The starting design was a 69-residue minibinder that laid its first helix and a neighbouring loop against a LysM domain-containing protein from Oscillospiraceae.

Target sequence, possibly one domain of the protein: MNLPMQFQGYCWPNNPYEITVQYTRAVQEQQQPGCRSVVQNMGRRCRVIAGKGIFLGAGCREQFDRLAALLEQGGEGLLTLPGEAPLRAVFASLKLTGESRPNQLGYSFQFYEVPSGRVAEGGGCYRVAREGETLWQVAMLCGVPVDELRVLNRVQWPNALPVGTRLVLP

Starting binder: GREYEVPLPFDLRLDDRPIPADTTDRRARKVIRDAARYMLWQEFGYVGRFRVTARLEDGRFVFRARSLD

Predicted complex (target, then binder):
Amino acid sequence: MNLPMQFQGYCWPNNPYEITVQYTRAVQEQQQPGCRSVVQNMGRRCRVIAGKGIFLGAGCREQFDRLAALLEQGGEGLLTLPGEAPLRAVFASLKLTGESRPNQLGYSFQFYEVPSGRVAEGGGCYRVAREGETLWQVAMLCGVPVDELRVLNRVQWPNALPVGTRLVLP
Amino acid sequence: GREYEVPLPFDLRLDDRPIPADTTDRRARKVIRDAARYMLWQEFGYVGRFRVTARLEDGRFVFRARSLD
């Protein structure tokens, strides 16, 4: 079992059963005086992450409501896909799918990758998901300096973080 | 393989105790490798396989790592 999918410290209780990643190139159309528009390759990869899942159990609506709240906040954040390095993304859509059933709620979602160098509103967050994760591993995984991560989260000894530890990213 | 030498920015501790550079404790060795992995990435951009030894200089870890690629 790989790490759970997470966004801004929300960890999926069970990963989506379908995740698709579309690799795209960021392009921009520019107007030029007296002539045609020019499409410009911005030189960076943009990913679109879409998926489908089912929340199960008595808390299924609460899980969906928590995702909906994250989307309503509207900011960009740190998205970690199962088995993948984190990326900065905007939570763009969330839909209920299928018929409602007791203790079962189907949903779909979309995230758009944010090109590097943009400041995210609300900052990033990572939650320790496996026993034995170290701040060194989290820093490398998230692409942030370990010293900044340590100071920001007041972690004195970065060498074994309890599962569920919430880390704010610089 | 290429060799790297890099000091850590702070000491390594486990369960609020200093880690000896020559430790045989499995958990402590993992911490040393995780720190070395991070430092190789941070300082040199290296993400490949490596073998590491560590020593203490003035209370700070210094890693010597050899690439296995």

Every structure here, and every reported gain, loss or neutral effect, was computed rather than measured.

The binder's L8, F10, L12, A35 and Y38 gathered around the target's helical W136. Along the binder's helix, K30 and D34 made hydrogen bonds near the target's T134, while R37 and W41 rested against the target's M140. The binder's R13, D16 and V31 met a target loop carrying W157 and N159. Throughout, residues numbered above 100 belong to the target. Each candidate was built from, and compared with, the working design, the best found up to that point.

In our computational screen, the first candidate, F10R with K30H, was predicted to weaken binding greatly. The binder's F10 had nestled among the target's W136, V146, D147, R150 and P158, and K30 had hydrogen-bonded to Q137 and the G132 backbone. No reliable binding arrangement emerged. Arginine would bring charge into a largely nonpolar patch, and histidine has less reach than lysine, so either swap could have been responsible.

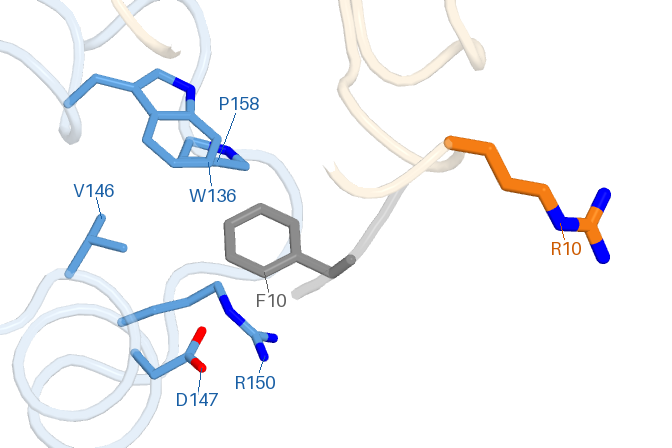
F10R laid onto the earlier pose beside the target's W136, V146, D147, R150 and P158, with the old side chain gray, the new one orange and target residues blue. Throughout, dashed lines are the polar contacts of just the one model drawn; the discussion ignores those that don't recur across predictions.

With R13Y and K30R made together, the binder was expected to bind much worse. Its loop residue R13 had lain against the target's W157 and formed a backbone hydrogen bond with N159, but this candidate could not be placed with any certainty. Arginine kept the charge at position 30 while changing the hydrogen-bonding geometry, though the paired swaps left the cause open.

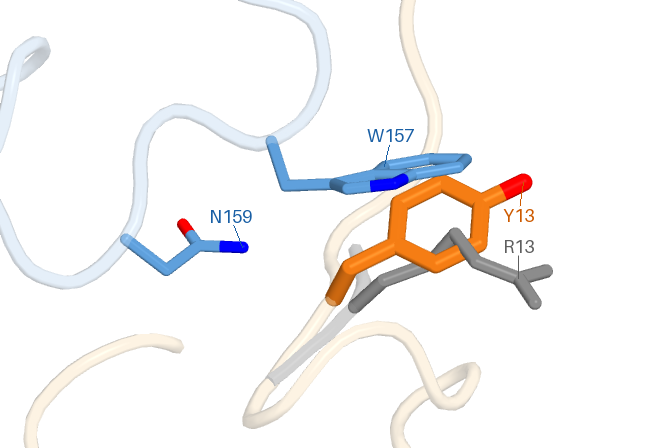
R13Y overlaid on the earlier pose, with the target's W157 and N159.

D34E was tried alone, and binding dropped sharply, per the model. The binder's D34 had hydrogen-bonded to the target's T134 while fitting against W136 and Q137. Glutamate offered the same charge on a chain one carbon longer, yet gave no dependable complex. This suggested that the site was sensitive to length and that charge alone was not enough.

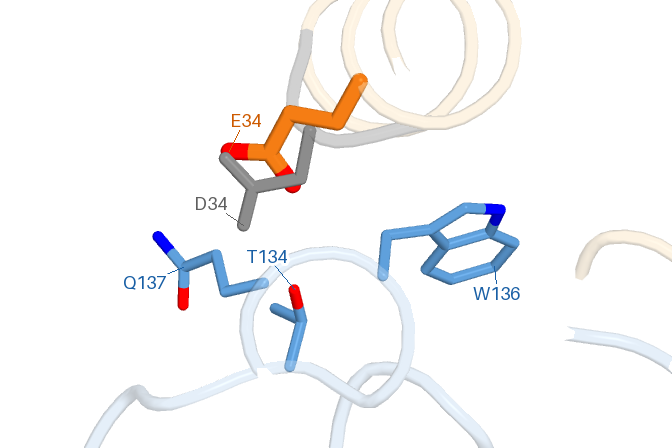
D34E beside the target's T134, W136 and Q137.

The screen predicted that R26P with E43Q would strengthen binding. Neither position in the binder's helix touched the target consistently before or after, although the binder's P9 gained a contact with the target's W136. Proline can suit the start of a helix, and both swaps removed a charge, so the benefit may have been indirect. Neither could be credited alone, and both entered the working design.

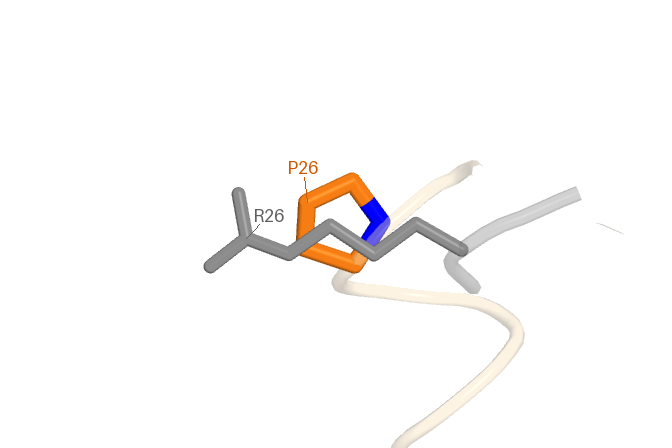
R26P, with no target residue near enough to draw.

Given K30A, the binder was expected to bind far worse. Alanine could not replace the lysine's hydrogen bonds to the target's G132 backbone and Q137. The binder adopted a different pose, with A30 against the target's P145, which implied that the lysine had helped fix its orientation.

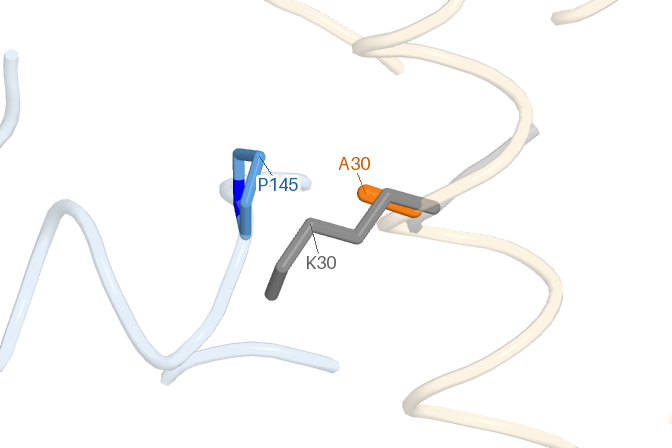
K30A near the target's P145, with the old binder laid onto the new pose.

L8F and R13W were tried together, and modelled binding fell steeply. In the binder's loop, L8 no longer had a persistent target contact, while R13 still met the target's W157 and N159. Two bulky rings may have crowded the loop, but no trustworthy structure was available to show whether either did.

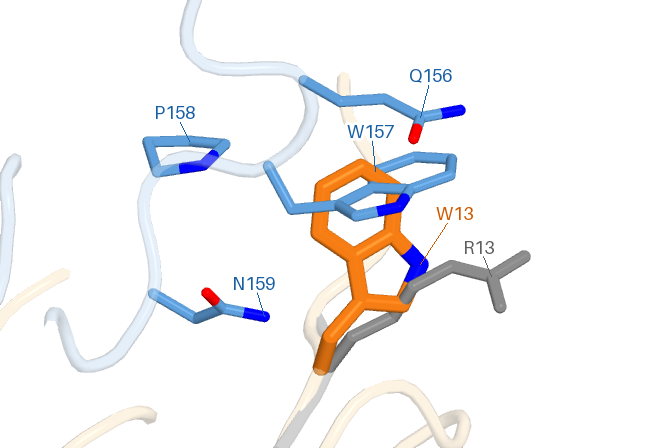
R13W superimposed on the earlier pose, near the target's W157, P158 and N159.

In the screen, K30L was predicted to weaken binding severely, and it left the binder's placement unresolved. Leucine restored some of the bulk that alanine lacked, but had nothing to donate to the target's G132 backbone or Q137. Together, the two single swaps pointed to the lysine's reach and polar tip as the useful features.

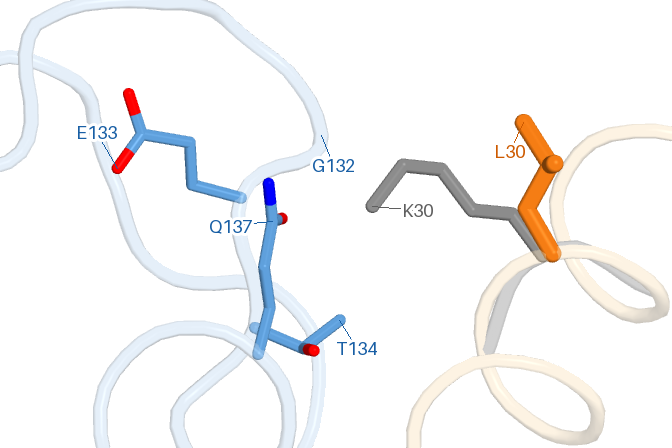
K30L laid onto the earlier pose, with the target's G132, T134 and Q137.

When P9V and K30T were combined, the binder was expected to bind much worse, and no credible complex formed. The binder's P9 had touched the target's W136, and valine would relax its constraint on the loop. Threonine was probably too short for the lysine's hydrogen bonds, so the loss could not be pinned on P9V.

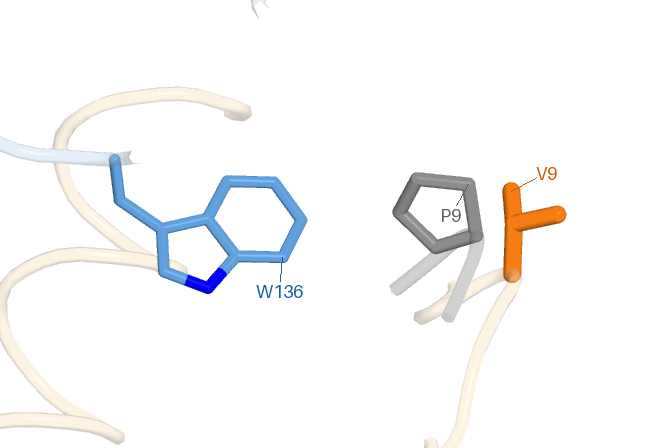
P9V overlaid on the earlier pose beside the target's W136.

Y38L was tried next, and binding dropped heavily, per the model. The binder's Y38 had stretched from its helix across the target's W136, A139, M140, P145 and V146, hydrogen-bonding to the V146 backbone. Leucine remained hydrophobic but lacked both the broad ring and the hydroxyl, which probably explained why no convincing arrangement survived.

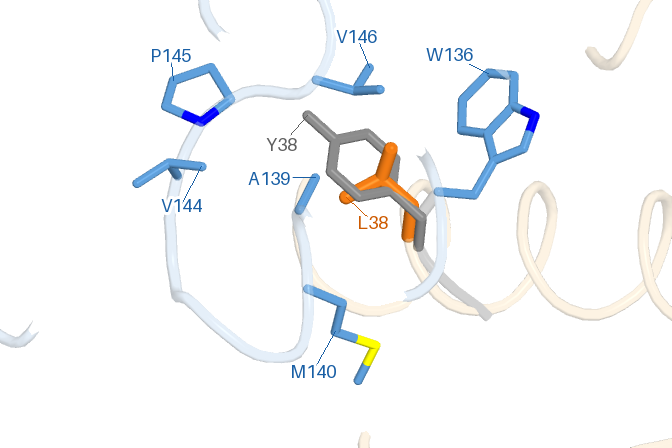
Y38L placed on the earlier pose among the target's W136, A139, M140, P145 and V146.

Our screen predicted that R13D would strengthen binding. Aspartate gave up the arginine's contact with the target's W157 but kept the backbone hydrogen bond to N159, and the binder's neighbouring L14 came to rest against N159 too. The shorter side chain may have let the loop settle more closely there. R13D joined the working design.

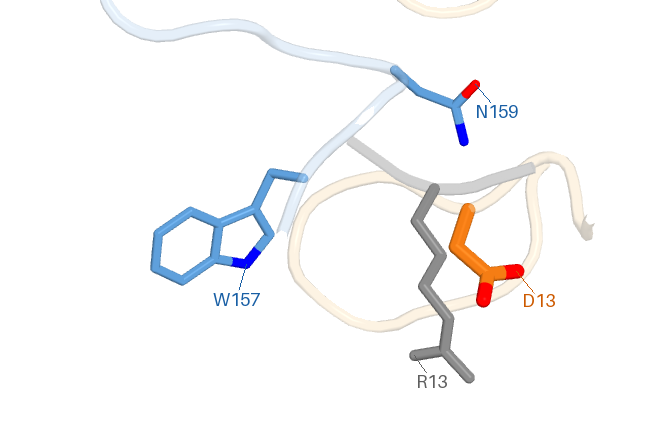
R13D with the target's W157 and N159.

With D34F in place, the binder was expected to bind far worse. Phenylalanine removed the aspartate's hydrogen bond to the target's T134, and the binder's position became uncertain. A large nonpolar ring seemed a poor match for a spot that had not accommodated even glutamate.

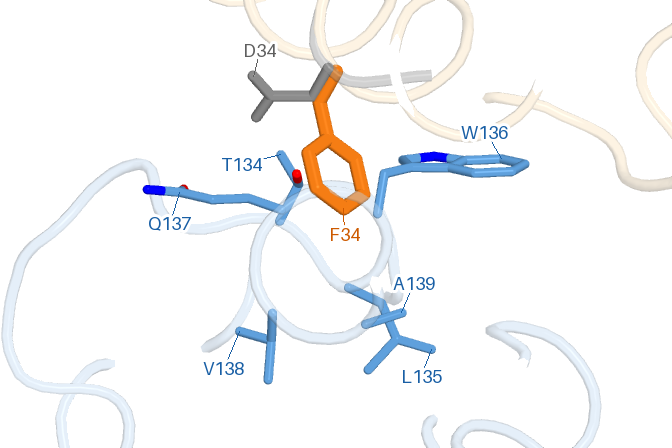
D34F superimposed on the earlier pose, near the target's T134, W136 and Q137.

D13T was tried, and modelled binding held about steady. Threonine preserved the backbone hydrogen bond to the target's N159, and the binder's M39 picked up a contact with W136. A negative charge therefore appeared unnecessary at position 13, where another small polar residue served about as well. The working design kept D13.

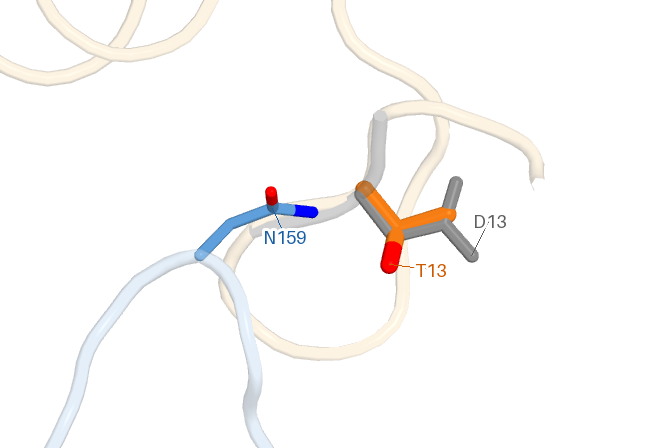
D13T beside the target's N159.

In the computational screen, L14Y was predicted to weaken binding greatly. The binder's L14 had leaned against the target's N159, whereas the tyrosine candidate had no well-defined placement. The longer, rigid ring may not have fitted where the two loops met.

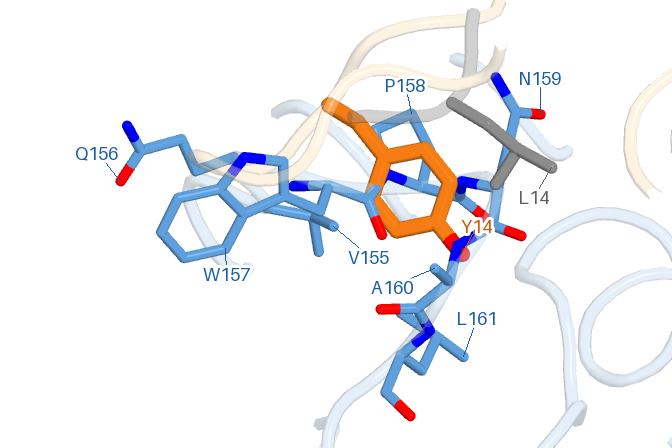
L14Y laid onto the earlier pose along the target loop from V155 to L161, including N159.

Once D16F and D34T were made, the binder was expected to bind much worse, with no reliable structure for the complex. The binder's D16 had by then only grazed the target's W157, while D34 still hydrogen-bonded to T134. Threonine's shorter reach was a plausible cause given the other swaps at position 34, but the added ring could also have contributed.

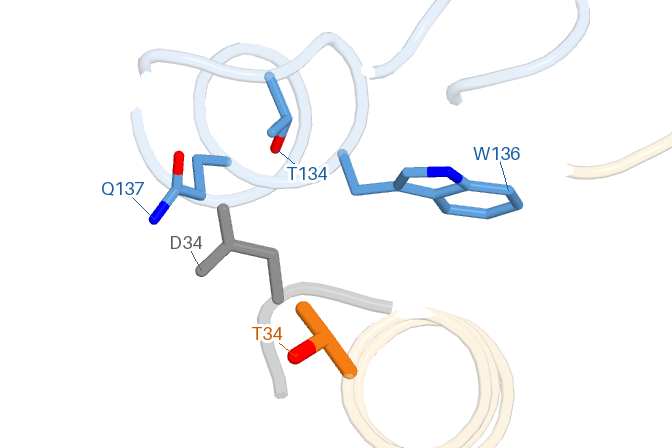
D34T with the target's T134, W136 and Q137.

V31H was tried, and binding fell sharply, per the model. Histidine kept the valine's contact with the target's N159 and added a hydrogen bond to its backbone. However, the binder's L14 lost N159, K30 lost its bond to Q137, and D34 no longer sat snugly against T134. The larger side chain apparently gained one interaction by disturbing its neighbours.

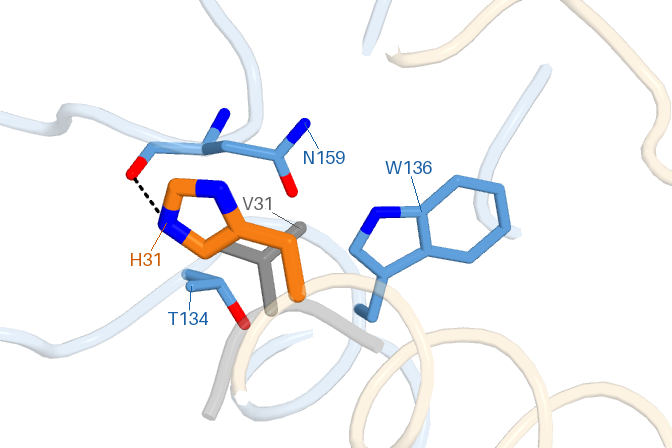
V31H near the target's T134, W136 and N159.

The screen predicted that D11Q with W41V would leave binding roughly unchanged. The binder's D11 had shared a backbone hydrogen bond with the target's N159, which Q11 only brushed. On the helix, valine kept the tryptophan's contact with M140 but no longer reached G143. These lost contacts seemed dispensable, at least in combination, and neither swap was carried forward.

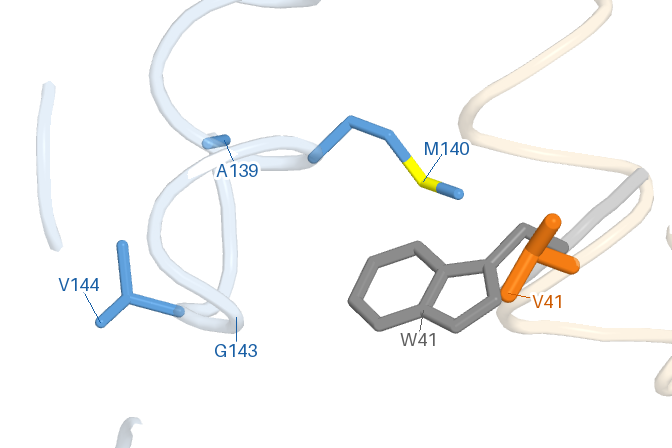
W41V beside the target's A139, M140, G143 and V144.

Carrying F10P, the binder was expected to bind far worse, and it found no dependable position. Its F10 had filled the space among the target's W136, V146, R150 and P158. Proline would leave much of that space empty while restricting the loop's backbone. This single swap supported the inference that the aromatic ring was an anchor.

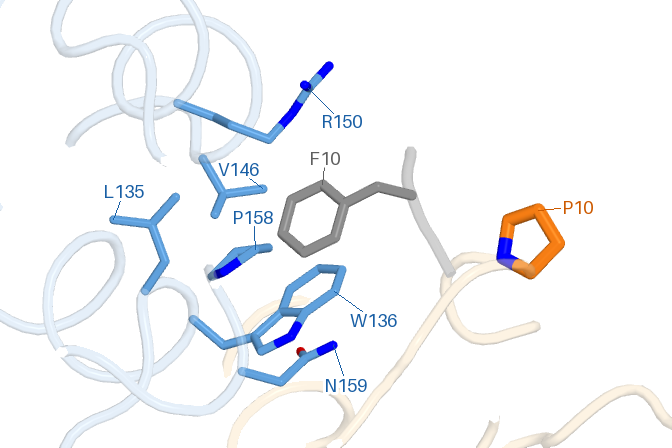
F10P overlaid on the earlier pose among the target's W136, V146, R150 and P158.

F44Y was tried, and modelled binding rose. Neither ring made lasting contact with the target from this position in the binder's helix, but the binder's D13 gained a further hydrogen bond to the target's N159. The contacts did not reveal how the added hydroxyl led to that change. F44Y was kept.

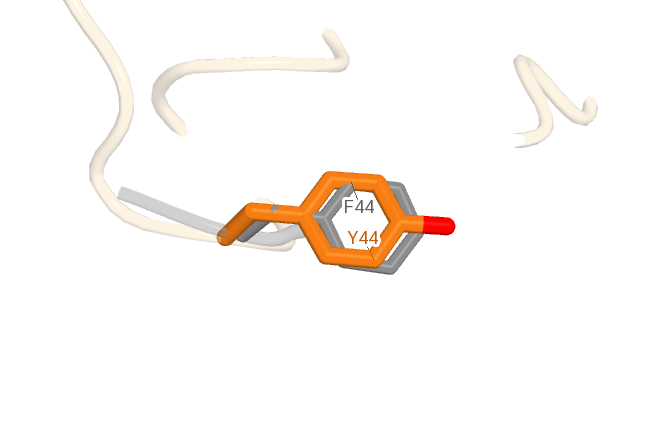
F44Y, with no target residue close enough to show.

The best design overall carried R13D, R26P, E43Q and F44Y. It had a confidently modelled interface and was predicted to bind far better than the starting design.

Final binder: GREYEVPLPFDLDLDDRPIPADTTDPRARKVIRDAARYMLWQQYGYVGRFRVTARLEDGRFVFRARSLD

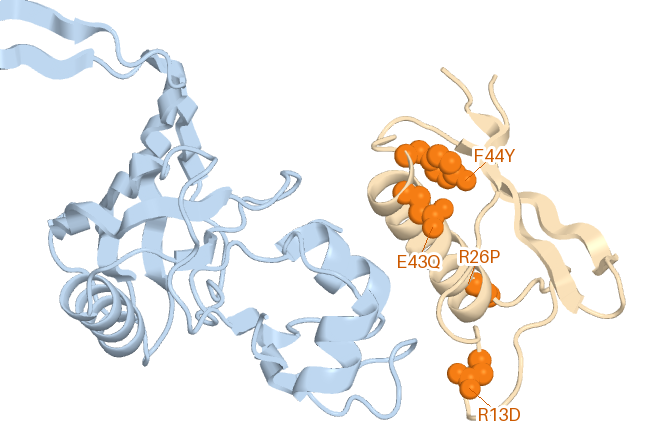
The final complex, with the target pale blue, the binder pale orange and the side chains that differ from the start as orange spheres.

Against this target, the predictions favored aromatic anchors around its W136: phenylalanine at binder position 10 and tyrosine at 38, where the ring covered nonpolar surface and the residue also bonded to the V146 backbone. The binder's P9, L12 and A35 completed that cover. Beside it, the predictions favored precisely sized polar residues, with lysine at 30 reaching the target's G132 and Q137, and aspartate at 34 meeting T134. Around the target's N159, they favored a small polar residue at 13 and the modest hydrophobic side chains of L14 and V31.

The binder's R37 and W41 rested against the target's M140, though position 41 tolerated valine alongside D11Q, and the retained swaps at 26, 43 and 44 lay outside the contact surface. The predictions argued against shrinking the aromatic anchors, replacing K30 or D34, even with glutamate at 34, and crowding the target's N159 with rings at binder positions 14 or 31.